# Substitutions in a minibinder against elongation factor 1-beta

The binder covered a patch of strands and loops on elongation factor 1-beta from Euryarchaeota, combining exposed hydrophobic side chains with charged ones. The design was a helical minibinder of 77 residues.

Target sequence: MGRVAATIKIMPKDPDVDMDKLKDEIKKMIPKGVELKNFDVKPIAFGLMALYALFVMEDKEGGTEDIERAISRLEDVESVMVESVGLI

Starting binder: MSDEEIQKVLEAKFRELAKDIPGVTDDMIKRAAKELLAILIASGGTADDIDDIYEESASYIKLGFKWDAKLRARAAQ

Predicted structure:
Amino acid sequence: MGRVAATIKIMPKDPDVDMDKLKDEIKKMIPKGVELKNFDVKPIAFGLMALYALFVMEDKEGGTEDIERAISRLEDVESVMVESVGLI
Amino acid sequence: MSDEEIQKVLEAKFRELAKDIPGVTDDMIKRAAKELLAILIASGGTADDIDDIYEESASYIKLGFKWDAKLRARAAQ
């Protein structure tokens, strides 16, 4: 089936952001046809921590844009970046 | 340009980047510059790549300074 796996890197605004609360907020906004597979919290550089989310969705035009935009609007989110996209 | 000279160029850039962020110390700047220098070296970069790696990293470095300053302010309370 034409499915896409996308890893999205989510940067919190500050070190006090509750990552579990952020995960719960993201779970509430998952668009139809998109499946959240997992989260991972990792250090990256310069003392920063990032939340990585793995989504699986149908291979269609603009597939990650809706979830990117939704996550970007969250109060505790500094930035969102699609780290990787691949057919599965 | 030697690694030490590159380090000092990065420190100057980070000092300017952090000038309006309260609570950023010289040690924080030196540490961040050393980390970016290590990333530059690991990627096979040279002094010619300083501006590019700085521009690619500047937003993360600035955010890192803000986080560190906030954590230090809480610890000093």
């Amino acid at each position: 089936m034409g499915r896409v796996a996308a890893t999205i890197k989510i940067m919190p605004k500050d070190p006090d952001v509750d990552m579990d609360k952020l995960k719960d907020e993201i779970k509430k906004m998952i668009p139809k046809g998109v499946e959240l597979k997992n989260f991972d919290v990792k250090p990256i550089a310069f003392g920063l921590m990032a939340l990585y989310a793995l989504f699986v969705m149908e291979d269609k035009e603009g597939g990650t844009e809706d979830i990117e935009r939704a996550i970007s609007r969250l109060e505790d989110v500094e930035s969102v970046m699609v780290e990787s996209v691949g057919l599965i | 340009m030697s690694d030490e000279e590159i380090q000092k160029v990065l420190e100057a850039k980070f000092r300017e980047l952090a000038k309006d962020i309260p609570g950023v110390t010289d040690d924080m700047i030196k540490r961040a510059a050393k980390e970016l220098l290590a990333i530059l070296i690991a990627s096979g970069g040279t002094a010619d790549d300083i501006d590019d790696i700085y521009e690619e990293s500047a937003s993360y470095i600035k955010l890192g300074f803000k986080w560190d300053a906030k954590l230090r302010a809480r610890a000093a309370q």

On the target, the strands contributed K9, M11, P12, I44, A45, L48, M49 and E78, and the loops contributed K13, D14, P15, D16, F46 and G47. All structures and binding outcomes here were computed, with no experimental affinity measurements behind them. Each step altered the binder and was compared with the baseline, the best design up to that point.

## Step 1: E35M/W67I

E35, in binder helix 2, lay against target A45 and F46 and hydrogen-bonded to the F46 backbone. W67, in helix 3, covered target P12 through P15, L48 and M49, and hydrogen-bonded to the K13 backbone.

The variant was a much poorer predicted binder and could not be placed reliably on the target. Neither new side chain could replace the lost hydrogen bonding, and isoleucine offered far less surface than tryptophan. Either substitution may have been responsible.

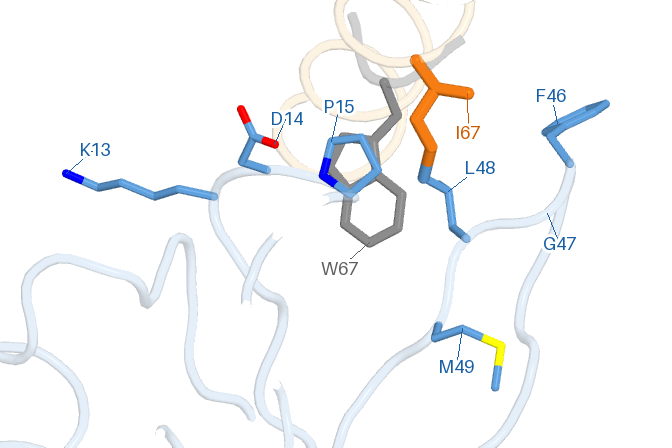
W67I near target K13, P15, L48 and M49, with the old side chain gray, the new one orange and target residues blue. Dashes in these pictures mark polar contacts in a single prediction; the text counts only contacts that most of the models share.

## Step 2: L36I/K70M/L71F

Binder L36 rested on target F46. In helix 3, K70 formed salt bridges with target D14 and D16, and both K70 and L71 touched P15.

These substitutions were predicted to impair binding severely, leaving the binding mode uncertain. Removing a positive charge beside the acidic loop was a plausible cause, although the two hydrophobic replacements might also have fitted badly.

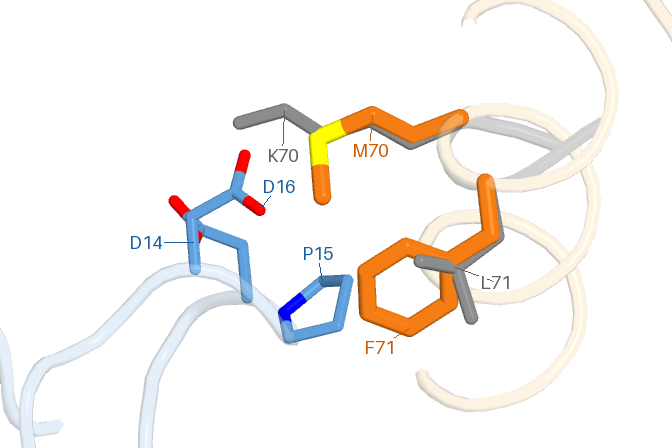
K70M/L71F laid onto the earlier design's pose, beside target D14, P15 and D16.

## Step 3: I39H/K70R/L71F

I39, in helix 2, only grazed target F46, while K70 and L71 faced the target's D14–D16 loop.

The result was again a far poorer predicted binder with no dependable placement. Arginine retained the charge at position 70, so charge loss could not explain this outcome. L71F was common to this step and the previous one, which made it suspect, but it was never tested alone.

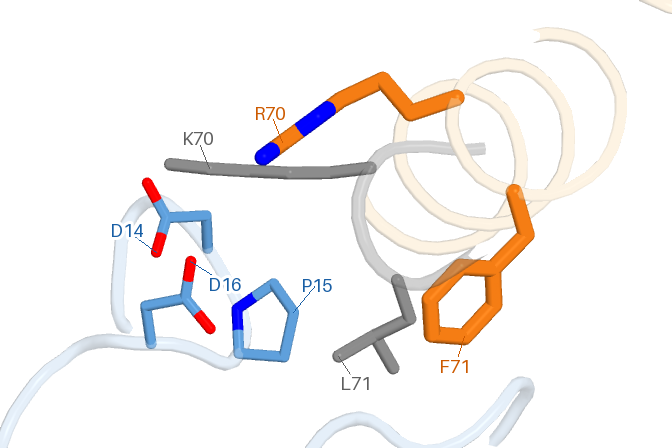
K70R/L71F beside target D14, P15 and D16.

## Step 4: I61L/K62R

In helix 3, I61 contacted target F46, whereas its neighbor K62 had no consistent contact with the target.

The pair was predicted to improve binding and entered the baseline. L61 still met F46, and R62 likewise made no steady contact, so the contacts did not explain the gain. Both new residues favor helices, which may have helped.

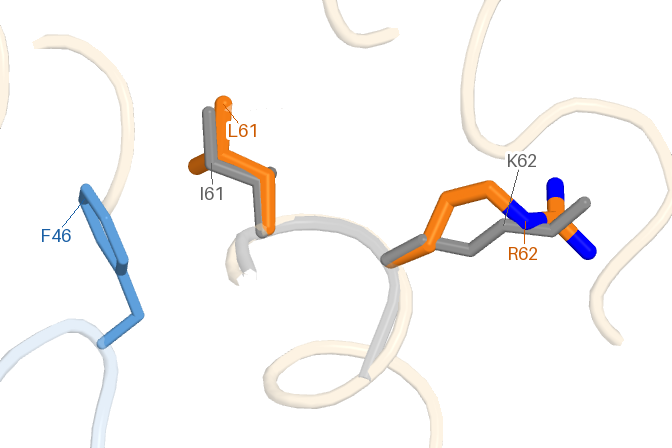
I61L/K62R shown with target F46.

## Step 5: S57R/L63I

Binder S57 lay against target F46, and L63 against target L48 and E78.

This variant was a much poorer predicted binder, without a well-defined complex. A long, charged arginine may have crowded F46, or the branch close to isoleucine's backbone may have spoiled the fit at position 63.

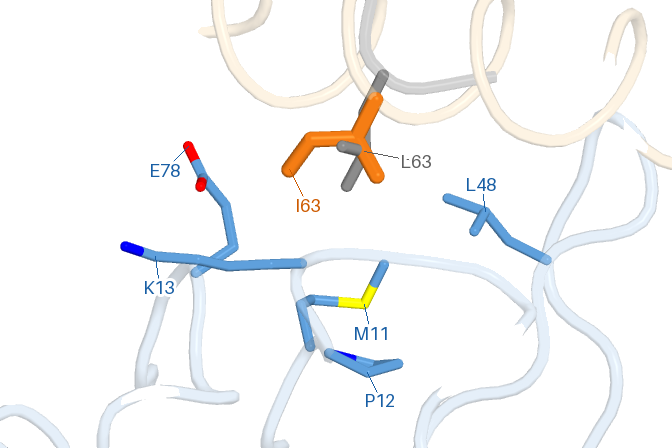
L63I among target M11, K13, L48 and E78.

## Step 6: E35I/L63A/G64I

E35 supplied the hydrogen bond to the target's F46 backbone, and L63 reached L48 and E78. G64, in helix 3, brushed target F46 and L48.

Together the substitutions were predicted to impair binding heavily, and no reliable arrangement emerged. They removed a hydrogen-bonding group, shortened a hydrophobic contact and added bulk where the helix passed close to the target. Any of these could have mattered.

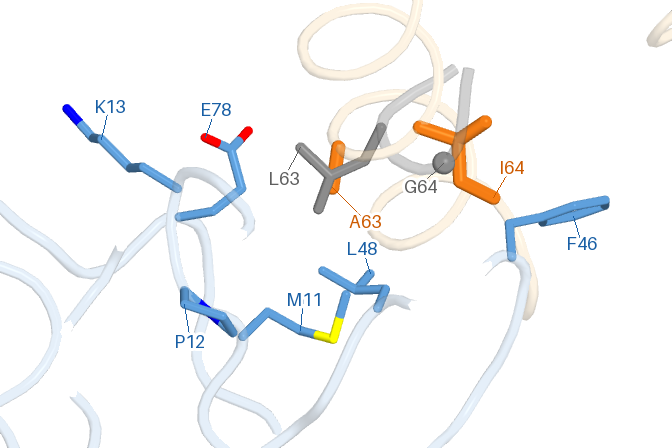
L63A/G64I near target M11, F46, L48 and E78.

## Step 7: L61K/L71K

The binder's two leucines each touched a ring on the target, L61 that of F46 and L71 that of P15.

With lysines in their place, the design was a far poorer predicted binder whose position was uncertain. Charged side chains were probably ill suited to one or both of these nonpolar contacts.

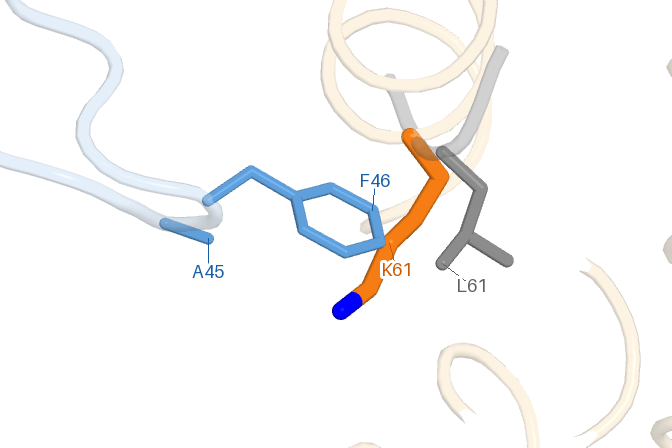
L61K beside target A45 and F46.

## Step 8: A32F

A32, in helix 2, made only marginal contact with target F46.

This single substitution gave a better predicted binder and was carried forward. F32 sat against F46, joining the binder side chains already around it. The larger aromatic group probably filled space that alanine had left open and buried more of the target's ring.

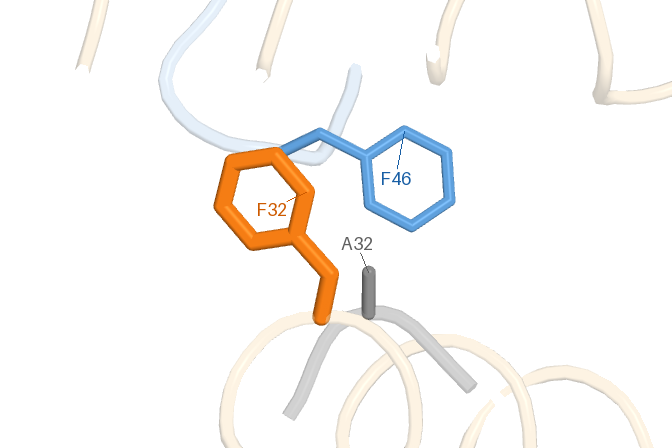
A32F next to target F46.

## Step 9: L36S/L63F/L71A

Binder L36 touched target F46, L63 now touched M11 as well as L48 and E78, and L71 touched P15.

The combination was predicted to impair binding greatly and yielded no trustworthy complex. Serine and alanine reduced the hydrophobic surface at two separate sites, while phenylalanine may have been too large at position 63. Their effects could not be separated.

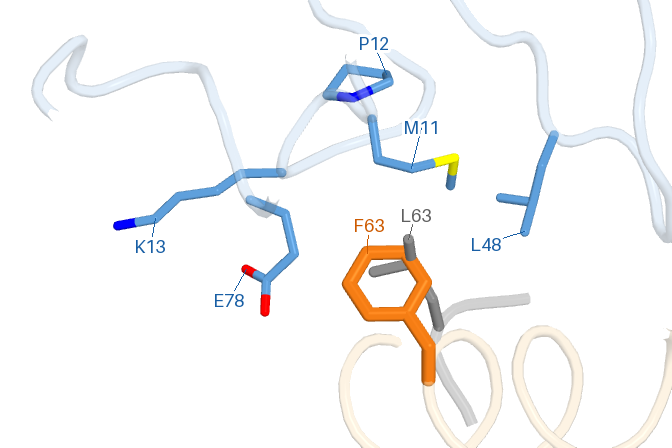
L63F among target M11, K13, L48 and E78.

## Step 10: S57Q/Y60D/L61I

S57 by now only skimmed target F46, while L61 rested on it. Y60, also in helix 3, hydrogen-bonded to target K9 and lay across M11, I44, F46 and L48.

The variant was a better predicted binder and became the baseline. D60 formed a salt bridge with K9 and kept the L48 contact, giving up the tyrosine's others. Q57 remained marginal, the restored I61 met F46, and binder E35 lost contact with target A45. Pairing an acid with K9 was a plausible source of the gain, although this step did not isolate it.

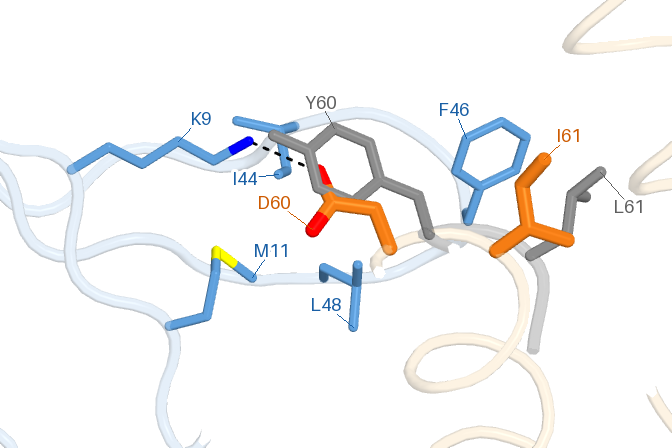
Y60D/L61I with target K9, M11, I44, F46 and L48.

## Step 11: D60E

Binder D60 paired with target K9 and touched L48.

Lengthening it to glutamate left predicted binding about the same, and the baseline kept aspartate. E60 preserved the salt bridge but lost the L48 contact, suggesting that charge mattered more here than exact length.

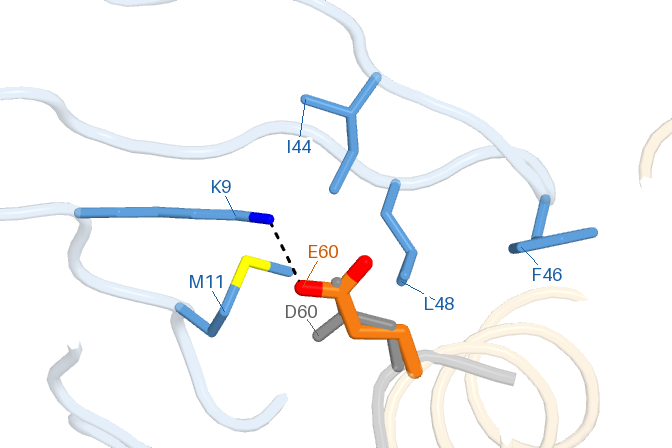
D60E near target K9 and L48.

## Step 12: G64S

Binder G64, having no side chain, made only glancing contact with target F46 and L48.

Serine alone made the design a much poorer predicted binder. Yet S64 hydrogen-bonded to the F46 backbone and pressed against F46 and L48. Binder E35 also regained target A45, and I39 and Q57 closed on F46. These added contacts did not explain the loss. Even a small side chain may have strained the close approach of helix 3, consistent with the earlier variant containing G64I.

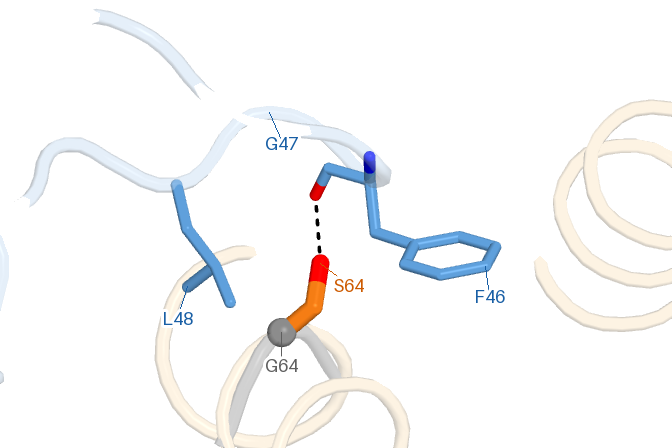
G64S beside target F46, G47 and L48.

## Step 13: F32M/L63Y

Binder F32 lay on target F46, and L63 sat among target M11, K13, L48 and E78.

The two substitutions were predicted to impair binding sharply, and the binder's placement became unreliable. Methionine gave up the aromatic contact with F46, while tyrosine may have overfilled the space that leucine occupied.

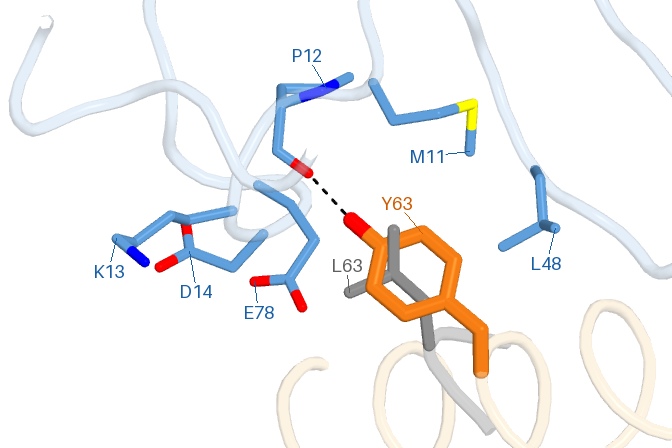
L63Y among target M11, K13, L48 and E78.

## Step 14: F32M/W67L

F32 contacted target F46, while W67 spanned target P12 through P15, L48 and M49 and bonded to the K13 backbone.

This too was a far poorer predicted binder, with no convincing docked structure. Leucine lacked both the broad ring and the hydrogen-bond donor of tryptophan, a likely cost, but F32M may have contributed.

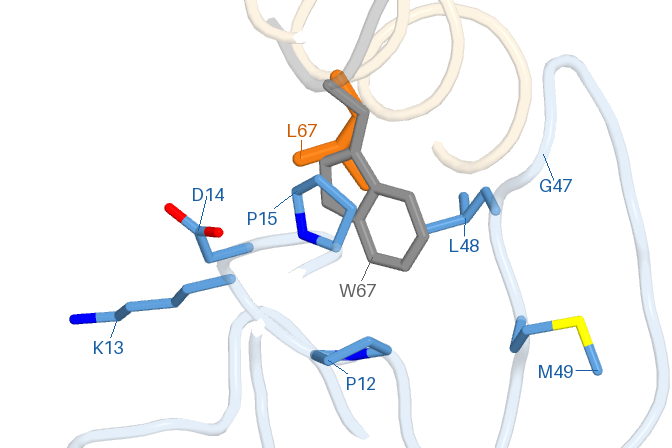
W67L near target P12, K13, P15, L48 and M49.

## Step 15: D60V

The baseline's D60 held the salt bridge to target K9 and a contact with L48.

Valine was predicted to impair binding and was not retained. V60 touched F46 instead of K9 and L48, binder I39 gained contact with F46, and K70 no longer lay against target D14. Alongside the neutral D60E result, this suggested that the charge pair was worth more than a small hydrophobic contact.

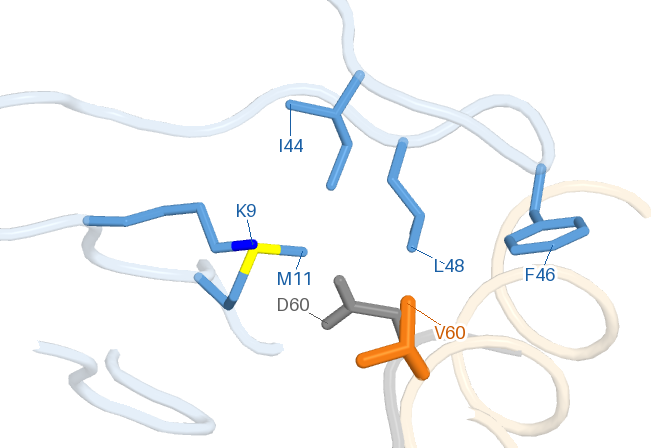
D60V with target K9, F46 and L48.

## Step 16: L63V/G64I

L63 contacted target M11, K13, L48 and E78, and the adjacent G64 lightly touched F46 and L48.

The variant was a much poorer predicted binder and lacked a credible position on the target. Since serine alone had been costly at position 64, the bulkier isoleucine was a likely cause, and the shorter valine may have added to the loss.

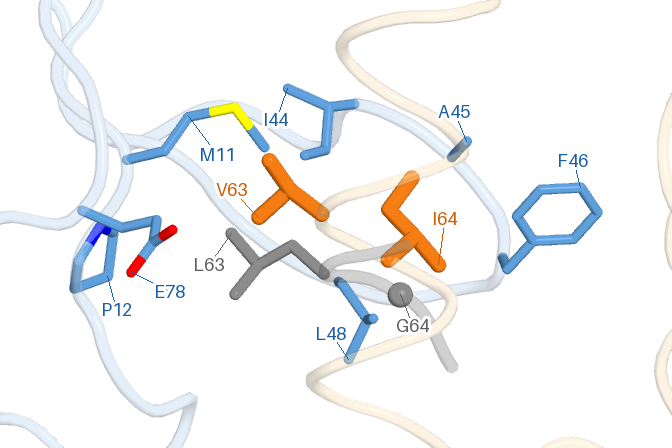
L63V/G64I near target M11, F46, L48 and E78.

## Step 17: W67H

W67 covered the target's P12–P15 stretch, L48 and M49, with its hydrogen bond to the K13 backbone.

Histidine gave a poorer predicted binder, so tryptophan stayed. H67 hydrogen-bonded to the backbones of P12 and K13 and kept most contacts, but no longer reached M49. The smaller, more polar ring probably buried less hydrophobic surface, a cost that the extra hydrogen bond did not offset.

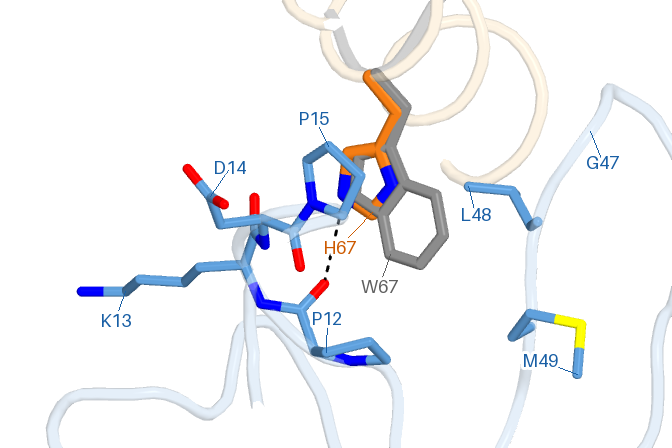
W67H beside target P12, K13, P15, L48 and M49.

## The final design and the target's preferences

The best design came from step 10. It differed from the start by A32F/S57Q/Y60D/K62R and was a much better predicted binder, with a confidently modelled interface.

Final binder: MSDEEIQKVLEAKFRELAKDIPGVTDDMIKRFAKELLAILIASGGTADDIDDIYEEQASDIRLGFKWDAKLRARAAQ

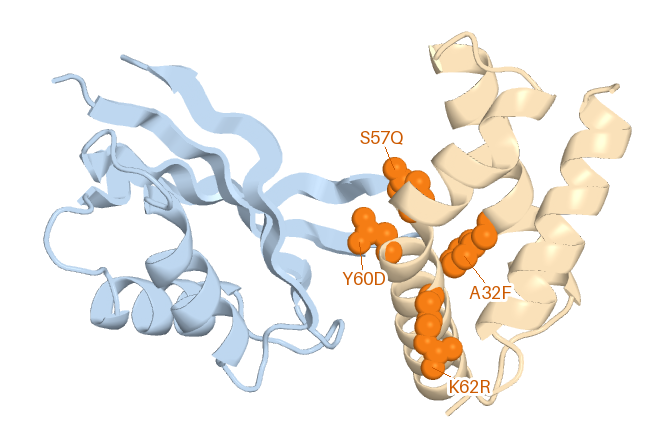
The final complex, with the target pale blue, the binder pale orange and side chains that differ from the start as orange spheres.

The predictions favored surrounding target F46 with hydrophobic side chains: phenylalanine at binder position 32, leucine at 36, and isoleucine or leucine at 61, with E35 bonding to the F46 backbone. They also favored an acid of either length at 60 opposite target K9, glycine at 64, and tryptophan at 67 to reach from the P12–P15 stretch to L48 and M49.

Binder L63 against target M11 and L48, L71 on P15, and K70 and R74 paired with the acidic D14–D16 loop completed the interface. Support for these, and for E35 and L36, was less direct, because R74 was never varied and the others changed only in combinations.

The clearest things to avoid, according to the predictions, were a side chain at 64, a smaller residue at 67, and trading the acid at 60 for a small hydrophobic residue.